The starting design is a 64-residue minibinder, a long opening loop followed by three helices, set against an isochorismatase hydrolase from Simiduia.

Target: MAVNWIQAALVIIDVQKAIDADYWHKQGARNNPEAEQVIARLLEYWRSRHWPIVHVRHSSHSPESAYHARSPGFAFKLKVQTGVKELVVTKRENSGFVNTSLHAELKQLRCDKLVICGVTTNHSVDATVRHARALGYAVRLVTDGCAAFPLALPSGDMVSAQQVHDIFCANLACEYAELVTSDQLMA

Starting binder: RDLDENDPNSPYYIEFDPDDPYIQLMRDAYEAVGGTDPDELRRLLLAYDDLSVDETYRAIRALR

Computed backbone of the complex, before any changes:
């Protein structure tokens, strides 16, 4: 019998103005430049069905960070603005579950299935997916709704944004999440 | 491309929070160059949503 994903919670990670800051671009452009547009379409899909939506927002400890609460970068990107009945969870660590109300909120909603998207694939998205699985949630990771940036290896060799994204998605698919596209979810 | 975000009847239409520090920063920049049209500011900010805060600020300051 197929697993029922009706009323799964959409969890959007860290899609704030800060992700466009120079700090993130240092080693090149991200992959999936349309990820926020994908997330906007998912929001419309979820809203029309009245399914649960959670916006996770990062509040950096570092006062120089564009993600710091006093920075204009702390604002959600305009394409992914919150709706009135949607939850906002503010985190200070990579996992959206650490020192937040996220788990309690999802339990109150009786959600055991999460559809996760946002930025970056290899930081807060990765940490949150792994943590959700450890807590017993079933997870779908929306691959076209996530993005990563290029990384330098310890050798100095560069790994492209797309390769970073693909490797972390592949690792998560082993034990933590089902990989899906937005088209597959909305089919 | 972004026309749906500007249509009040579109599900992508976004009401701006006038008290949001990001919105206030960009309104101040727009007014500093003689801007007076809130619908123009809205269209600009949506068009620039993929730019950094600094890039958006500079783009608005360069309008005049």
């Amino acid at each position: 019998m197929a697993v029922n994903w009706i009323q799964a919670a959409l969890v959007i990670i860290d899609v704030q103005k800060a992700i466009d800051a120079d700090y993130w671009h240092k080693q090149g452009a991200r992959n999936n430049p349309e990820a926020e547009q994908v997330i906007a379409r998912l929001l419309e899909y979820w809203r029309s069905r009245h399914w649960p939506i959670v916006h996770v927002r990062h509040s950096s400890h570092s006062p120089e960070s564009a993600y710091h609460a006093r920075s204009p970068g702390f604002a959600f990107k305009l394409k992914v603005q919150t709706g009135v009945k949607e939850l906002v969870v503010t985190k200070r660590e990579n996992s959206g579950f650490v020192n937040t109300s996220l788990h309690a909120e999802l339990k109150q909603l009786r959600c055991d299935k999460l559809v996760i998207c946002g930025v970056t694939t290899n930081h807060s998205v990765d940490a949150t997916v792994r943590h959700a699985r450890a807590l017993g949630y079933a997870v779908r990771l929306v691959t076209d709704g996530c993005a990563a940036f290029p990384l330098a290896l310890p050798s100095g060799d560069m790994v492209s944004a797309q390769q970073v994204h693909d490797i972390f998605c592949a690792n998560l698919a082993c034990e933590y999440a089902e990989l899906v596209t937005s088209d597959q979810l909305m089919a | 491309r972004d026309l749906d975000e500007n249509d009040p009847n579109s599900p992508y239409y976004i009401e701006f929070d006038p008290d949001d520090p990001y919105i206030q920063l960009m309104r101040d920049a727009y007014e500093a160059v003689g801007g007076t049209d809130p619908d123009e500011l809205r269209r600009l900010l949506l068009a620039y949503d993929d730019l950094s805060v600094d890039e958006t600020y500079r783009a608005i300051r360069a309008l005049r």

Every structure here is computed, and every verdict on binding is a prediction from a modeled interface, not a measurement.

The binder's D49, in the loop after helix 2, forms salt bridges with target K17 and K79 and hydrogen bonds to the backbone of target L78 and K79. Binder I14, F16 and L46 gather around target L78, while binder Y22, L25 and V53 rest against target P72. Each variant is compared with the baseline, the best design so far, and all replacements are in the binder.

## E5D

Problem: How does E5D rate as a change to binding?

Solution: Neutral, by prediction. E5, in the opening loop, only grazes target K79. Aspartate keeps the charge on a shorter side chain and finds no lasting partner, so little seems to be at stake. The baseline stays.

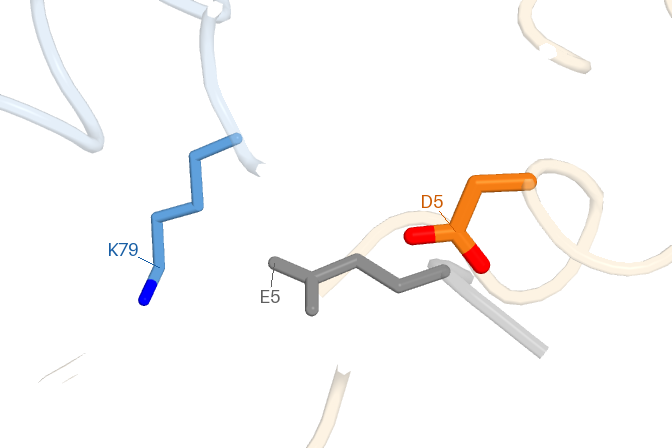
E5D beside target K79, with the old side chain gray, the new one orange and target residues blue. The close-ups each come from a single predicted structure, whose polar contacts are dashed; the text counts only contacts that most of the models share.

## E31R

Problem: Gain, loss or no change from E31R?

Solution: No change is predicted. Neither side chain at this helix 1 position steadily touches the target, which probably explains why reversing the charge is tolerated. E31 remains.

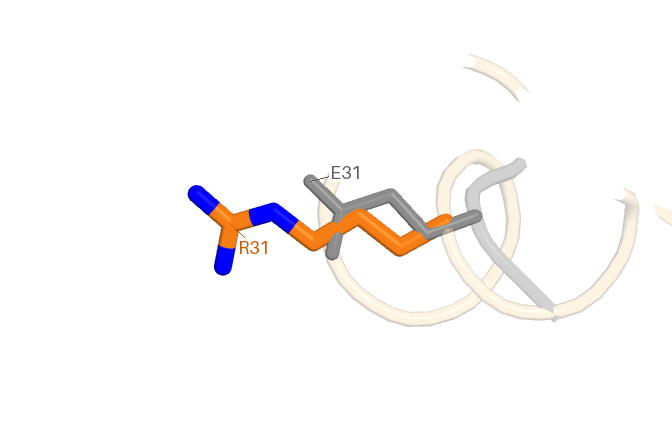
E31R, with no target residue close enough to draw.

## S52V

Problem: Would ordering S52V give us a better binder?

Solution: No, a far worse one is predicted. S52, in the loop before helix 3, lies against target D20. With valine, the binder has no reliable placement. A branched, nonpolar group may suit that acidic neighbor poorly, or may distort the loop. We keep serine.

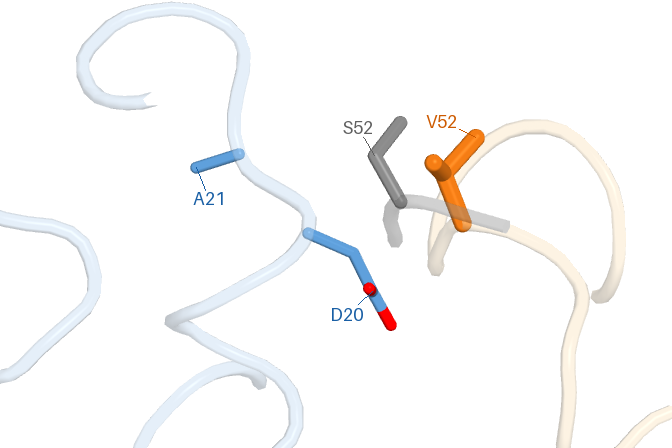
S52V near target D20 and A21.

## I14T/D49H

Problem: Does the I14T/D49H variant hold the target as well as before?

Solution: No, its predicted hold is far weaker, with no convincing bound arrangement. Threonine shrinks loop residue I14, which touches target L78, K79 and Q81, while histidine removes the negative charge between target K17 and K79. Either could be responsible, and both are dropped.

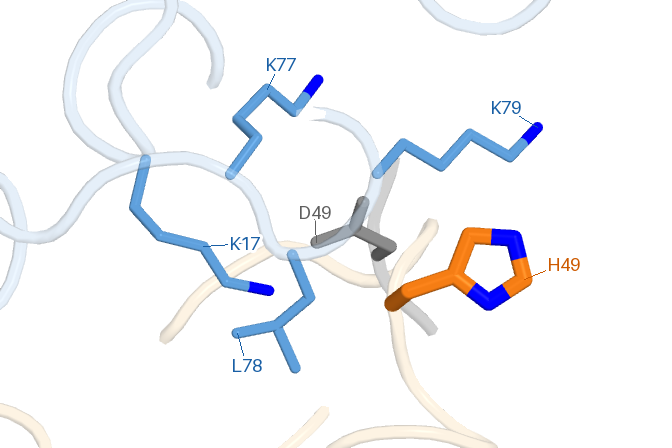
D49H among target K17, K77, L78 and K79.

## F16P/Q24R

Problem: How would you rate F16P/Q24R for binding?

Solution: Strongly beneficial, the prediction says. Loop residue 16 gives up its contact with target L78, and residue 24, in helix 1, has no stable contact before or after. The binder shifts, bringing its L3 against target R47 and S48, with a backbone hydrogen bond to R47. Binder D50 escapes the like charge of target E36 but loses its salt bridge to target K77.

Proline may favor a useful loop shape by restricting the backbone, though neither replacement can be credited alone. This variant becomes the baseline.

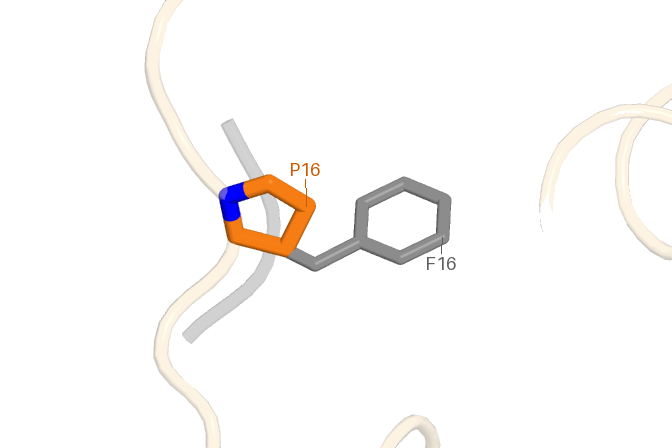
F16P, with the old binder overlaid on the new pose and no target residue near enough to draw.

## L46M/D49F

Problem: Gain, loss or no change from L46M/D49F?

Solution: A large predicted loss. In the baseline, L46 in helix 2 touches target L78, and D49 bonds to target K17 and the L78 and K79 backbone. The variant cannot be placed with confidence and is discarded. Phenylalanine, whose ring cannot replace those side-chain bonds, is the likelier culprit.

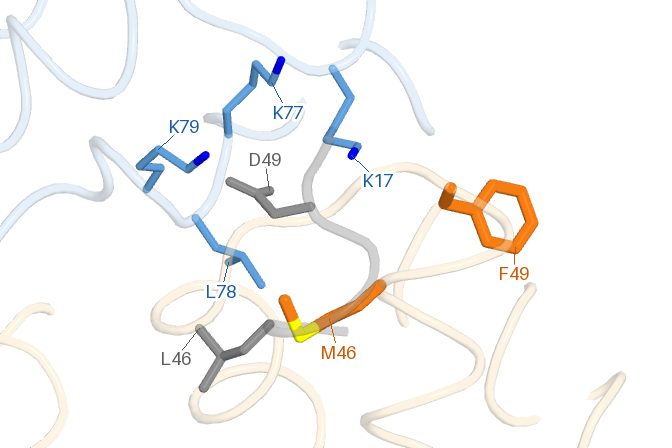
L46M/D49F overlaid on the earlier pose, with target K17, K77, L78 and K79.

## Y48Q/L51A

Problem: Would ordering Y48Q/L51A improve on what we have?

Solution: No, expect a far worse binder. Y48, in helix 2, only brushes target K17, whereas Q48 makes a backbone hydrogen bond to it, and loop residue 51 keeps its own. However, binder D49 loses its salt bridge to that lysine, and binder D50 returns near target E36 and K77. The larger side chains may help support this loop, but the pair hides their separate roles. Neither replacement is kept.

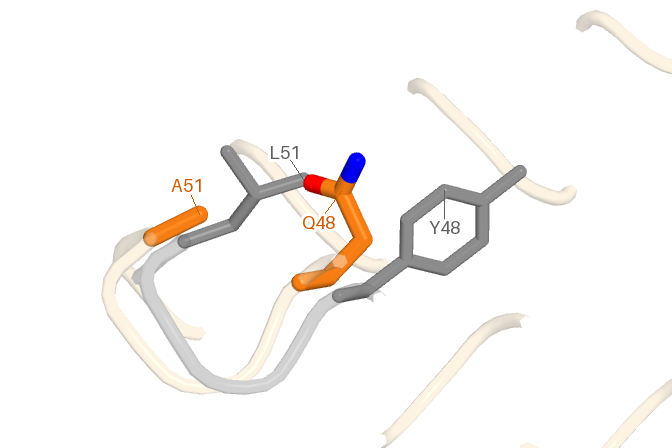
Y48Q/L51A, with no target residue in drawing range.

## R1M

Problem: Does the R1M variant still hold on as well?

Solution: Yes, about as well, as modeled. The binder's first residue has no regular partner on the target as either arginine or methionine. The baseline stands.

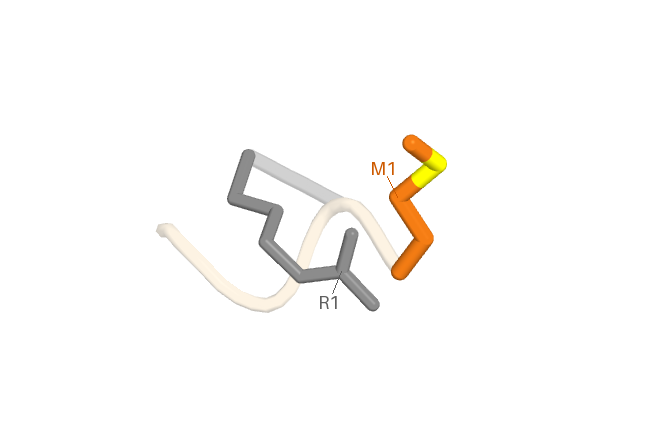
R1M, with the old binder overlaid on the new pose and no target residue near enough to show.

## E5F

Problem: How does E5F rate as a modification?

Solution: Beneficial, by prediction. In the baseline, E5 now touches target R47, Q81 and T82, with a salt bridge to R47 and a hydrogen bond to the Q81 backbone. The pose shifts, and F5 settles against target A40 and K79. Binder L3 moves to target Q37 and R41, and binder P11 meets target E44.

An alanine methyl and a lysine's hydrocarbon stem offer a ring nonpolar surface, which, with the new neighboring contacts, plausibly outweighs the lost polar bonds. E5F joins the baseline.

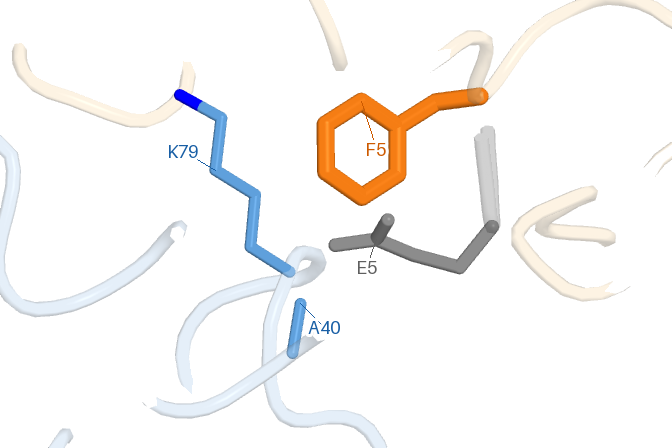
E5F with target A40 and K79, the old binder overlaid on the new pose.

## D49F

Problem: Gain, loss or no change from D49F alone?

Solution: A large loss is predicted, with no dependable pose. Removing the carboxylate forfeits the salt bridge to target K17 and the hydrogen bonds to the target backbone. The damage needs no help from L46M, and D49 stays.

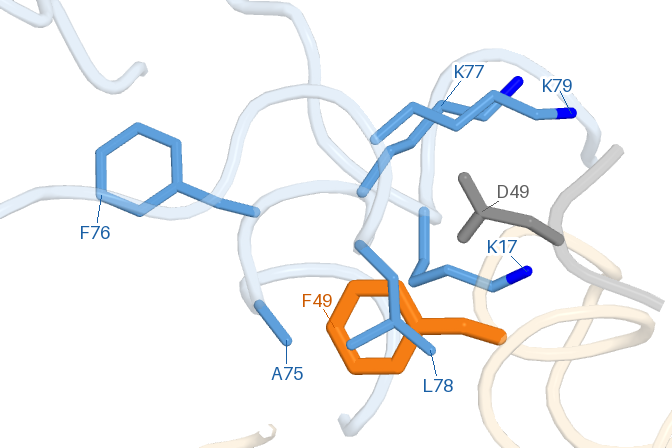
D49F overlaid on the earlier pose, with target K17 and A75 through K79.

## D49W

Problem: Would ordering D49W get us a better binder?

Solution: No, a much worse one is expected, again without a credible placement. Tryptophan can donate a hydrogen bond but cannot accept them from the target's L78 and K79 backbone as aspartate does. Its bulk may also crowd the site, and we leave it behind.

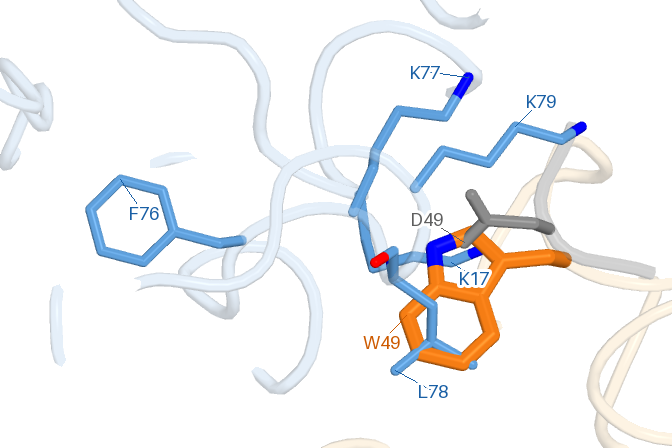
D49W overlaid on the earlier pose, with target K17 and F76 through K79.

## Y12Q

Problem: Does the Y12Q variant hold on as well as the baseline?

Solution: No, far less well in the prediction. Y12, in the opening loop, spans A40, R41 and E44 on a target helix, while glutamine reaches only E44. Binder L3 also loses target Q37 and R41, and binder F5 loses target A40. The broad ring seems to seat this whole stretch, and it stays.

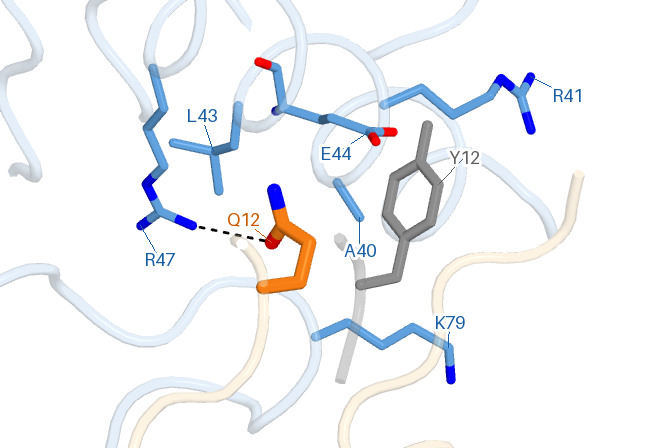
Y12Q with nearby target residues including A40, R41 and E44.

## Y48L

Problem: How would you rate Y48L?

Solution: Predicted neutral. Leucine, like tyrosine, only skims target K17, so a ring appears unnecessary here. The Y48Q/L51A result could still reflect either the polar glutamine or the shortened residue 51. The baseline is unchanged.

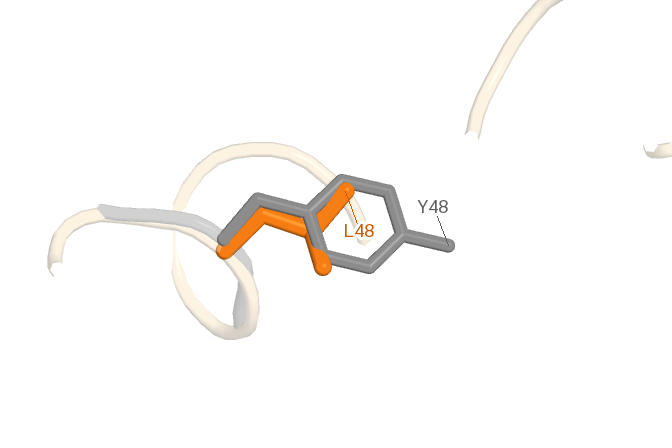
Y48L, with no target residue close enough to show.

## Y22E/I23N

Problem: Gain, loss or no change from Y22E/I23N?

Solution: A large computed loss. Y22, in helix 1, nestles against target K17, P72 and A75. In a shifted pose, E22 keeps A75 and gains a salt bridge to target R57 and a hydrogen bond to the backbone of target F76. Residue 23 loses its faint touch on target L78, and binder L3 and F5 lose their target helix contacts. New polar bonds apparently fail to repay the lost packing, though either replacement could contribute. Both are dropped.

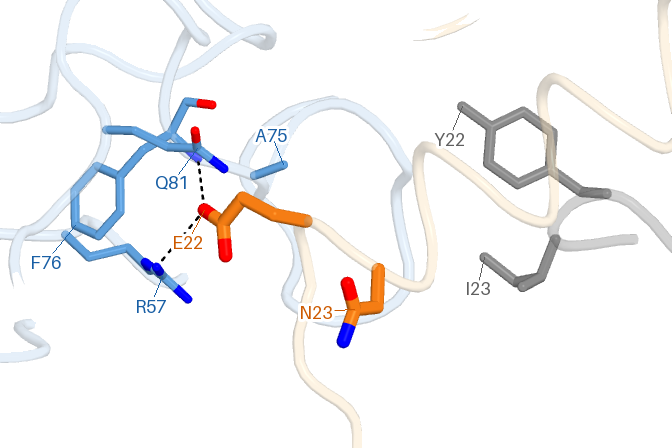
Y22E/I23N with target R57, A75, F76 and Q81, the old binder overlaid on the new pose.

## N6D/S10D

Problem: Would ordering N6D/S10D give us something better?

Solution: No, predicted binding is far worse. Neither loop position steadily touches the target before or after, so their contacts do not explain it. The pose shifts, taking binder L3 off target Q37 and R41 and binder F5 off target A40. Extra negative charge may reshape an already acidic loop. We keep the baseline.

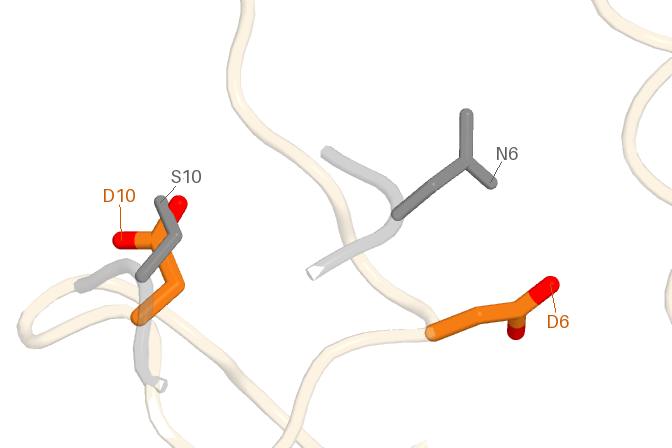
N6D/S10D, with the old binder overlaid on the new pose and no target residue in drawing range.

## L25I/L46M

Problem: Does the L25I/L46M variant keep its hold on the target?

Solution: Yes, an about equal hold is predicted. Residue 25 in helix 1 still meets target P72, and residue 46 still meets target L78. Binder D49 gains a salt bridge to target K79, while binder I14 loses target L78. Similar nonpolar side chains seem to serve equally, and the baseline stands.

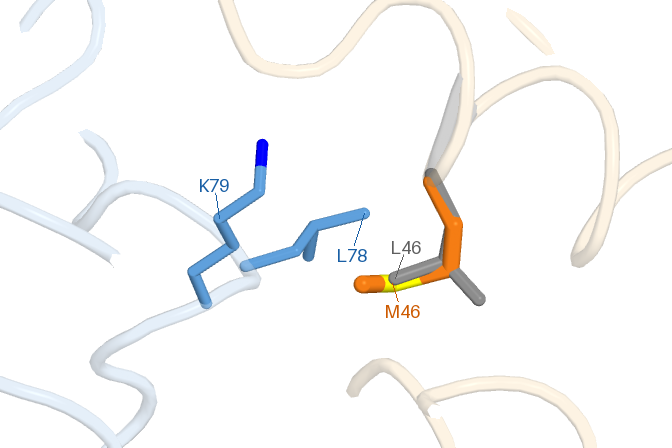
L46M beside target L78 and K79.

## D49Q

Problem: How does D49Q rate for binding?

Solution: Very harmful, by prediction. Glutamine retains the backbone hydrogen bond to target K17 and contact with target L78, but loses the salt bridge and the bonds to the target backbone. The pose shifts, and binder L3 and F5 lose contacts too. Polarity alone appears insufficient without aspartate's charge or short reach, so D49 remains.

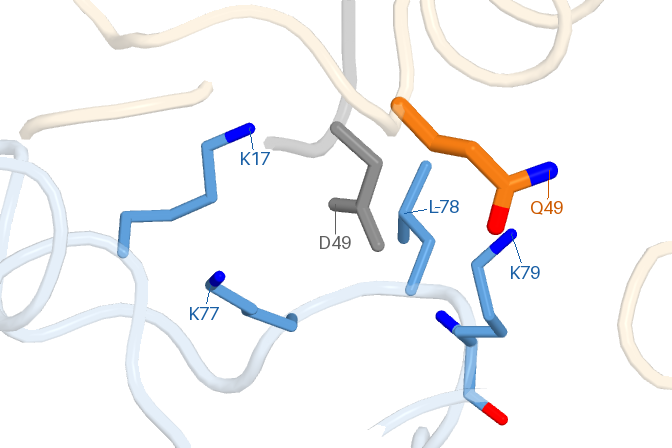
D49Q among target K17, K77, L78 and K79.

## What this target wants

The best design carries E5F/F16P/Q24R. Its predicted binding is far better than the start's, and its interface is modeled with confidence.

Final binder: RDLDFNDPNSPYYIEPDPDDPYIRLMRDAYEAVGGTDPDELRRLLLAYDDLSVDETYRAIRALR

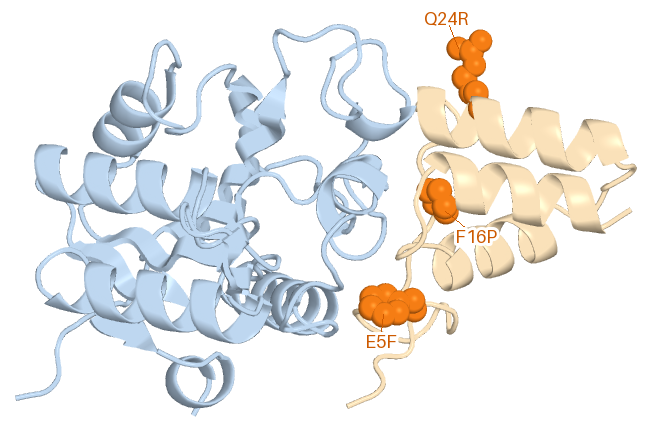
The final complex, with the target pale blue, the binder pale orange and the side chains of E5F/F16P/Q24R as orange spheres.

The predictions favor aspartate at binder position 49, pairing with target K17 and the backbone of target L78 and K79. They favor aromatic rings at positions 5 and 12, which, with binder L3 and P11, cover the target helix from Q37 to E44. Nonpolar side chains at 14, 16 and 46 surround target L78, with P16 touching it in the final model, while binder Y22, L25 and V53 cover target P72. P16 and R24 are supported only as a pair.

Positions 1 and 31 tolerate the replacements tried, and 25, 46 and 48 accept other nonpolar side chains. The predictions argue against aromatic or neutral substitutes for D49, valine at 52 and glutamine at 12. They also disfavor making 22 and 23 more polar together, trimming 48 and 51 together, or adding acids at both 6 and 10, even though those last positions make no lasting contact with the target.